The surface covered by the binder was a helical face of a bacterial zinc transporter, where acidic and basic side chains surrounded a small nonpolar patch of alanine, methionine and leucine. The binder was an antibody Fv, numbered here sequentially along each chain. Nothing was measured in a laboratory: every structure and outcome was computed.

Target sequence: MSHHDHDDHHHNDGHAHAHSHSHHHDHAPAEMSFPEKMIKLLDHWIKHNDEHAKTYKGWADQARQNHLGRAALLIEEAAAMNLAVNEKFEQARALVDKK

Starting design: VH: QVQLVQSGAEVKKPGSSVKVSCKASGYTSRKFRMHWVRQAPGQGLEWIGYINTRIDDVEYNQKFKDKATITADESTNTAYMELSSLRSEDTAVYYCARLLFLGSYWGQGTLVTVSS VL: DIQMTQSPSTLSASVGDRVTITCSASSSLFAIHWYQQKPGKAPKLLIYTTNNLESGVPARFSGSGSGTEFTLTISSLQPDDFATYYCHQAIYTPLTFGQGTKVEVK

Folding the sequences together gives this model.
């Protein structure tokens, strides 16, 4: 079964596929300010890192059950390191939110 | 200045339950992560569990999985921990804490005393 | 579960002494934290990620180590330093603490 292109930029006929957005939110013609964009991006990154850390822990458990205990430890350490990454993003977010 | 303010001390009878609250003040985040740690009289620190409201995740130390229930109310920036079926060995100070990799914040502690 | 074992459990010392507390982990750890706790108070972070002083912590405190062996050193003990000290790992759940080291007046 072959994959269809799901907008992953693997050929040139792909123009930009239809966006989920065009030019507007709500009834406001103005775009989000750069600080507002940064806050949403940082919130997005933090959430994704938290989700990834949980996924890593889940796969570390599978690895342990399959006799890959040393790899499991490293994967769990990587998950914990996401806490430090997210702490930096939260600090950056706070500075942007101050204006 | 972030502060974690916990509910007051409780005296409980065996078999009852208690719900300890932990409110973050001076901070306007709608999403938060919170740990719970206990300390029995004259004893060390034990991690009970953790809630992450950003991804709706709760993890427990297996020792406490049938004792503690951790919840949160994001609208009030408050985390809760309920202890069920209290016994005398549940007597301890219970802390909420933000246990960050690069720092930490601790509540003042809530003494729960379980006695007949 | 990662066992954190501190040595000694109790240490008698005088003002001006050099104090060293060790923490041994049951598995290799990337980093650990050190806490100070006084009676009736919440733990206070002293050192994060093995060797970084928390803001406001006096320079007489230092941390070192790697792998399974870590140390907290107080270069010249002061009256304010009589307290219980805990090592802590925040890498593997369940998160764990050492059993504590009480530093008391000789």

Initially, heavy-chain CDR-H2 lay across the target's charged stretch from I46 to K57. Heavy-chain CDR-H3 met target A84, E87, K88 and E90, while the light chain covered target residues from L73 to M81.

The first design substituted I to H at heavy-chain position 55, in CDR-H2, and showed poorer predicted binding than the start. Isoleucine had rested against target D50, E51 and K54, whereas the variant could not be placed reliably. A polar ring may have suited the aliphatic stems of those residues less well.

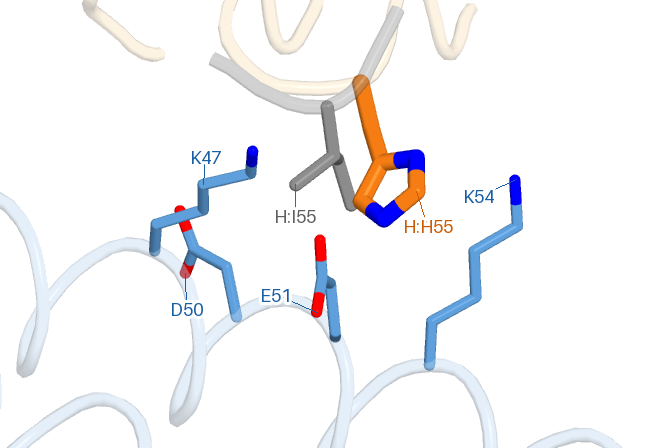
I to H at heavy-chain position 55, with the old side chain gray, the new one orange, and target K47, D50, E51 and K54 blue. Here and below, any dashes link polar atoms that lie close in one sampled model; the text goes by what most predictions agree on, which may be fewer bonds.

The next design combined R to G at heavy-chain position 33 with I to R at light-chain position 91, and predicted affinity slipped. The original arginine, in CDR-H1, had only grazed target D50, while the isoleucine, in CDR-L3, had packed against target E77 and A80. No dependable pose emerged, and the two effects could not be separated.

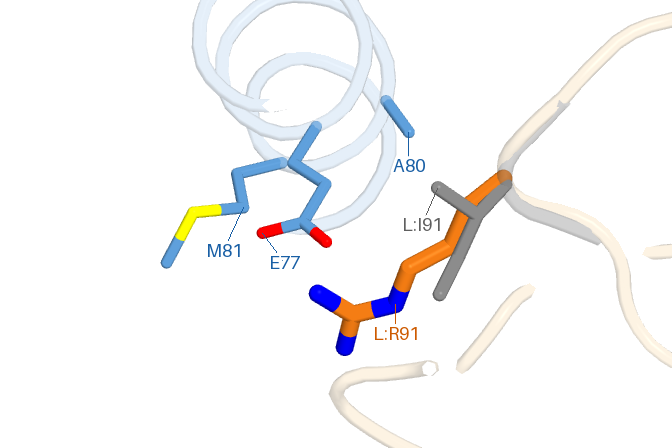
I to R at light-chain position 91, laid onto the earlier design's pose, with target E77, A80 and M81.

For F to E at heavy-chain position 101, in CDR-H3, modelled affinity was compromised. Phenylalanine had covered target A84 and made a backbone hydrogen bond to target E87. The variant's placement was uncertain, but glutamate plausibly sacrificed nonpolar contact while bringing negative charge near target E87.

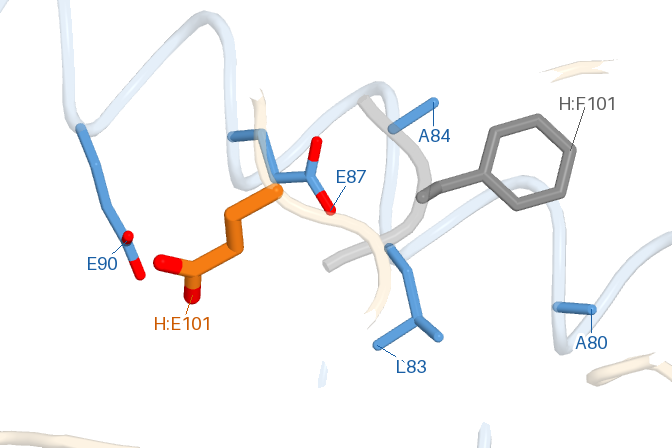
F to E at heavy-chain position 101, laid onto the earlier design's pose, with target A80, L83, A84, E87 and E90.

With S to D at light-chain position 28, in CDR-L1, the variant was predicted to bind as strongly as the best design so far, still the starting one. Serine had merely brushed target E77, and aspartate made no lasting contact, so little seemed to depend on this peripheral site. Serine was retained.

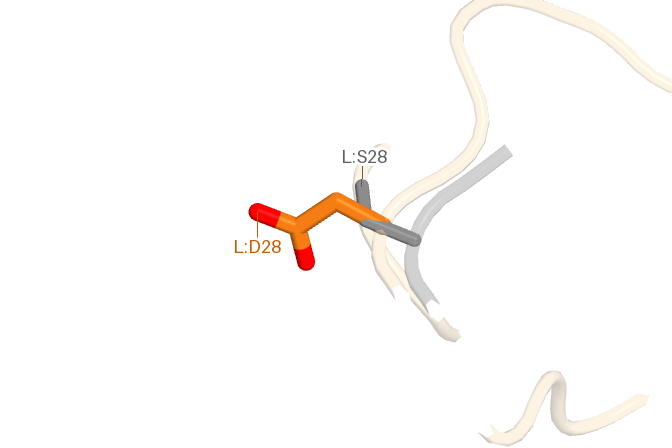
S to D at light-chain position 28, with no target residue near enough to be drawn.

The design carrying R to L at heavy-chain position 33 was computed to be an equivalent binder to the start. The marginal contact with target D50 disappeared, as did the packing of heavy-chain R54 against target K47. Neither appeared essential, and the substitution was not carried forward.

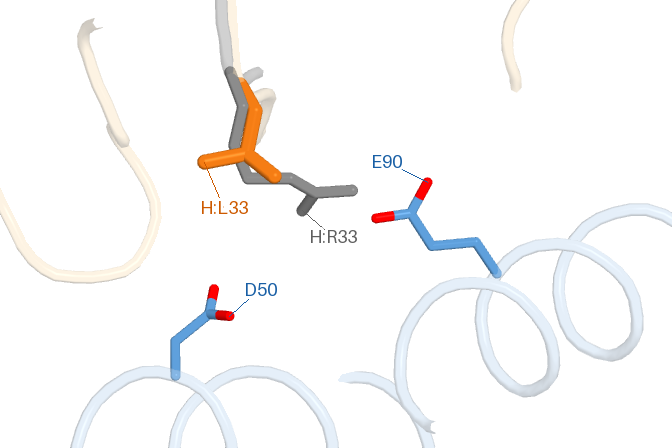
R to L at heavy-chain position 33, with target D50 and E90.

On substitution of L to F at heavy-chain position 102, in CDR-H3, the binder gained greatly in predicted affinity. Phenylalanine kept leucine's packing against target E87 and K88 and the backbone hydrogen bond to E87, and it also reached target A84. Heavy-chain F101 gained contact with target A80 and E87, and light-chain T93 formed a hydrogen bond to target K57. The larger, flat side chain probably seated the loop more fully over the small alanines. This became the best design so far.

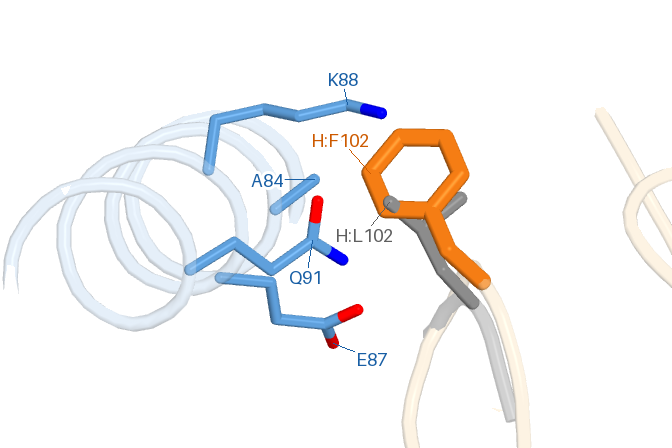
L to F at heavy-chain position 102, with target A84, E87, K88 and Q91.

On that background, R to K at heavy-chain position 33 together with Y to F at light-chain position 92 gave poorer predicted binding. Arginine, which by now lay against target L83, gave way to a lysine salt-bridged to target D50. Phenylalanine, in CDR-L3, kept tyrosine's packing against target L73, E76 and E77. The pose shifted: heavy-chain T28 reached target R93 and D97, while light-chain T93 lost its hydrogen bonds to target K57 and E76. The new contacts apparently did not offset the rearrangement, which could not be assigned to either substitution alone.

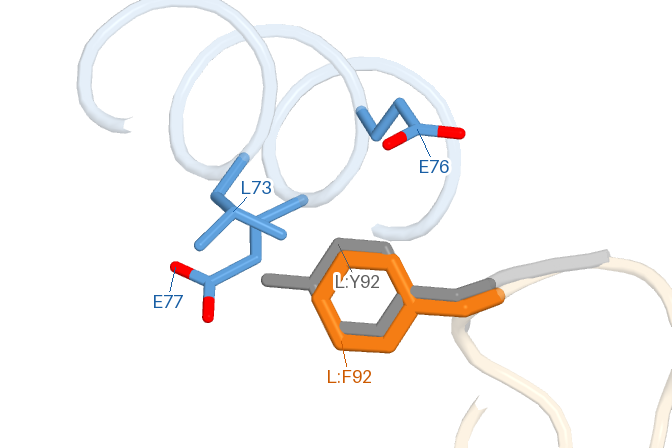
Y to F at light-chain position 92, with target L73, E76 and E77.

Where R to K at heavy-chain position 54 accompanied T to E at light-chain position 93, predicted affinity was preserved. The CDR-H2 arginine had formed salt bridges with target D43, D50 and E90 and touched I46 and K47; lysine kept only I46 and E90. In CDR-L3, glutamate replaced threonine's hydrogen bonds to target K57 and E76 with a salt bridge to K57. That target lysine lost its bridge to heavy-chain E59, gained a hydrogen bond from heavy-chain Y50, and came near the like charge of heavy-chain R33. Gains and losses may have cancelled, and neither substitution was kept.

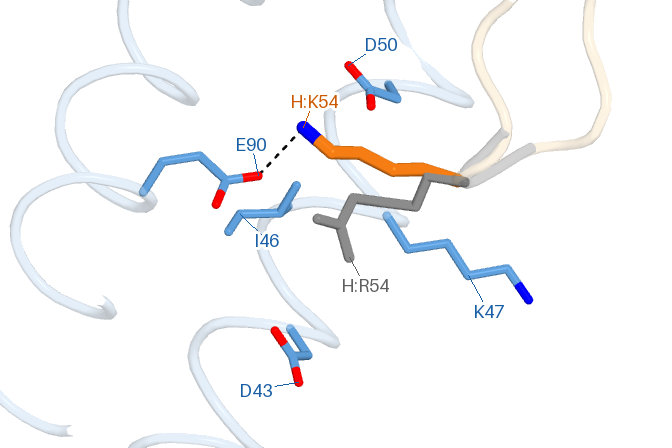
R to K at heavy-chain position 54, with target D43, I46, K47, D50 and E90.

For F to L at light-chain position 30, in CDR-L1, computed affinity was essentially unaltered. Leucine held on to target M81 but lost E77, and heavy-chain F101 no longer packed against target A80 and E87. A smaller nonpolar residue seemed sufficient beside the methionine, although phenylalanine stayed in the design.

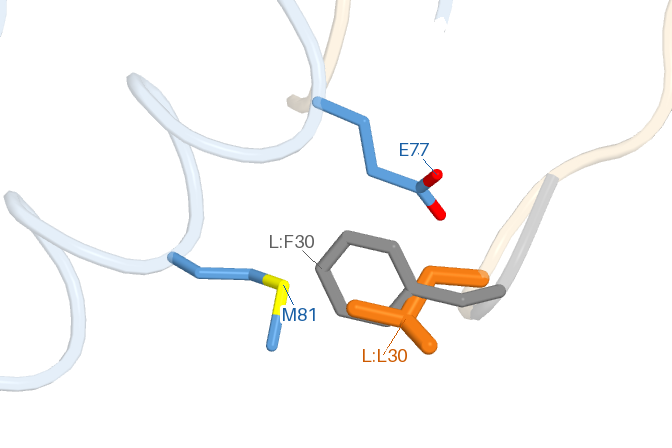
F to L at light-chain position 30, with target E77 and M81.

With I to D at light-chain position 91, the variant was predicted to bind far less strongly than the best design so far. Isoleucine had covered target E77 and A80, and with aspartate no trustworthy pose was found. Lost nonpolar packing and repulsion from target E77 were both likely contributors.

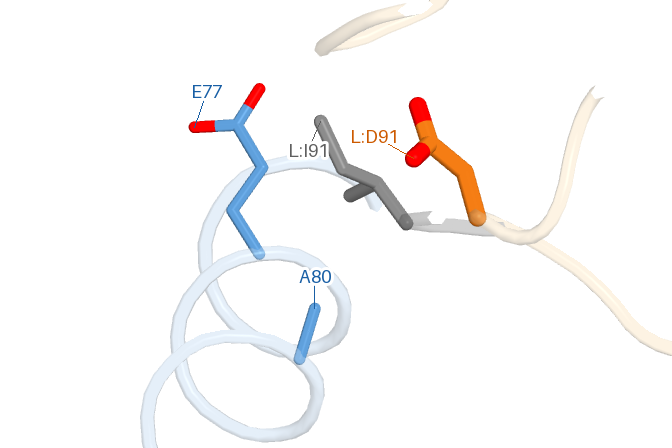
I to D at light-chain position 91, with target E77 and A80.

The design pairing I to L at light-chain position 32 with Y to H at light-chain position 92 was a stronger predicted binder than the best design so far. Neither residue at position 32, in CDR-L1, made steady contact with the target. Tyrosine had lain against target L73, E76 and E77; histidine kept L73 and hydrogen-bonded to E76. Heavy-chain F101 lost its packing against target E87, and light-chain T93 its backbone hydrogen bond to target E76. A compact hydrogen-bonding ring may have suited this acidic edge, though an indirect effect of the leucine could not be excluded. Both substitutions were carried forward.

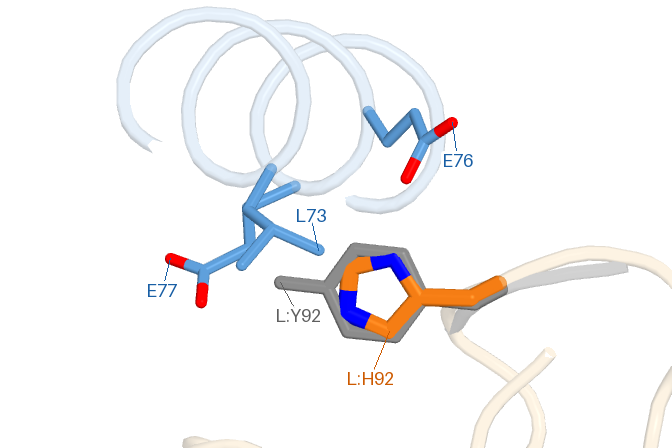
Y to H at light-chain position 92, with target L73, E76 and E77.

Given Y to E at heavy-chain position 50 and I to K at light-chain position 91, the binder lost a great deal of predicted affinity. The CDR-H2 tyrosine had just reached target K57, and glutamate found no stable partner. Lysine touched target A80 but lost isoleucine's contact with E77, forming no salt bridge despite the opposite charge. Added packing of heavy-chain T28 against target D97, and of light-chain H92 against target E76 and E77, did not compensate. The result fitted a nonpolar preference at light-chain position 91, without isolating it.

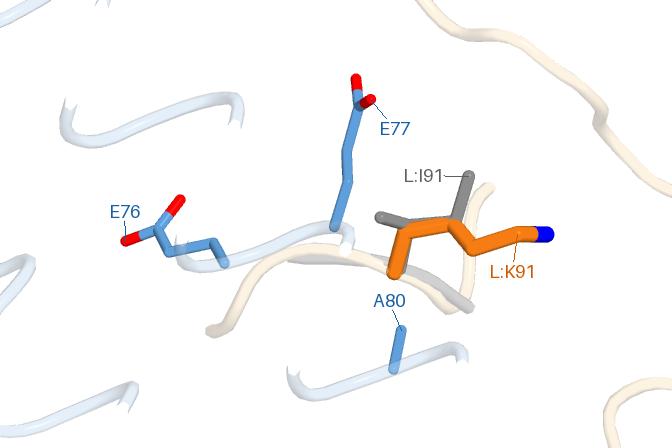
I to K at light-chain position 91, with target E76, E77 and A80.

The design with T to Q at light-chain position 93 showed unchanged predicted binding. Both side chains only skimmed target K57, and heavy-chain R54 lost its salt bridge to target D50 at no evident cost. Threonine was retained.

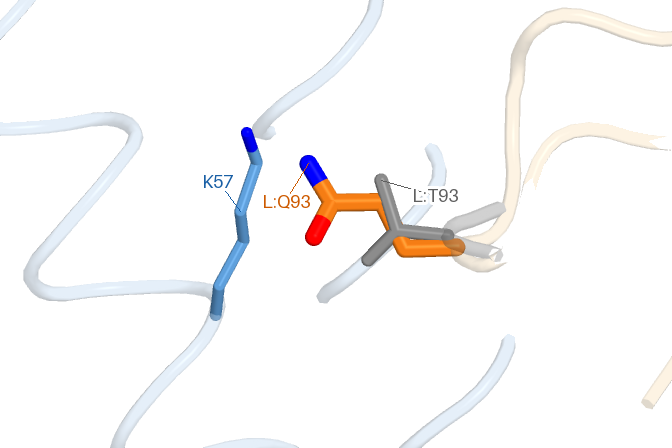
T to Q at light-chain position 93, with target K57.

When F to W was introduced at heavy-chain position 101, modelled affinity fell. Tryptophan, like phenylalanine, covered target A80 and A84 and kept the backbone hydrogen bond to target E87, so the contacts did not explain the loss.

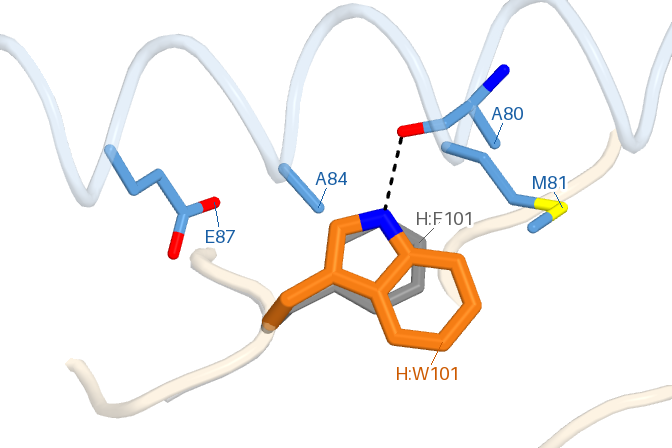
F to W at heavy-chain position 101, with target A80, M81, A84 and E87.

For F to H at heavy-chain position 101 combined with I to V at light-chain position 91, predicted affinity was compromised. Histidine kept the backbone hydrogen bond but packed against target E87 instead of A80 and A84. Valine preserved isoleucine's contacts with target E77 and A80, and light-chain F30 also reached A80. Withdrawal of the ring from the alanines was a plausible cause, although neither substitution was tested alone.

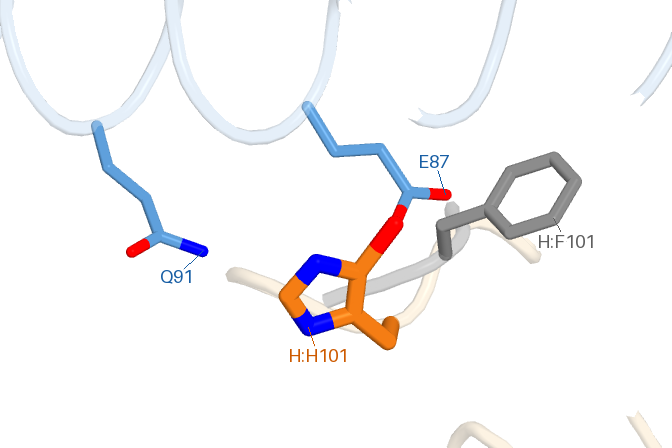
F to H at heavy-chain position 101, with the old binder laid onto the new pose and target E87 and Q91 drawn.

The best design overall carried L to F at heavy-chain position 102, I to L at light-chain position 32 and Y to H at light-chain position 92. Its interface was confidently modelled, and its predicted binding was far better than that of the start.

Final design: VH: QVQLVQSGAEVKKPGSSVKVSCKASGYTSRKFRMHWVRQAPGQGLEWIGYINTRIDDVEYNQKFKDKATITADESTNTAYMELSSLRSEDTAVYYCARLLFFGSYWGQGTLVTVSS VL: DIQMTQSPSTLSASVGDRVTITCSASSSLFALHWYQQKPGKAPKLLIYTTNNLESGVPARFSGSGSGTEFTLTISSLQPDDFATYYCHQAIHTPLTFGQGTKVEVK

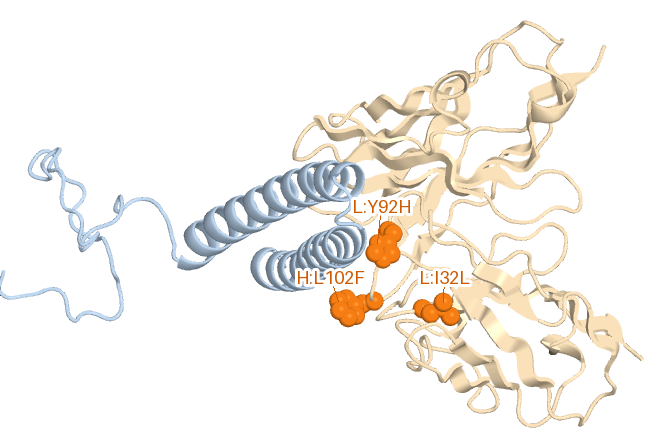
The whole final complex, with the target pale blue, the binder pale orange and the side chains that differ from the start as orange spheres.

The predictions favored nonpolar cover over target A80 and A84: phenylalanine at heavy-chain positions 101 and 102, with backbone hydrogen bonds to target E87, and isoleucine at light-chain position 91. Beside this core, light-chain position 30 accepted phenylalanine or leucine against target M81, and light-chain H92, introduced together with L32, met target L73 and E76. Heavy-chain I55 supplied aliphatic packing on the charged stretch, while heavy-chain R54, D57 and E59 paired with opposite target charges. Light-chain positions 28 and 93 tolerated the polar substitutions tried. The predictions argued against charge at light-chain position 91, most clearly aspartate, against histidine at heavy-chain position 55, and against making heavy-chain F101 either more polar or bulkier.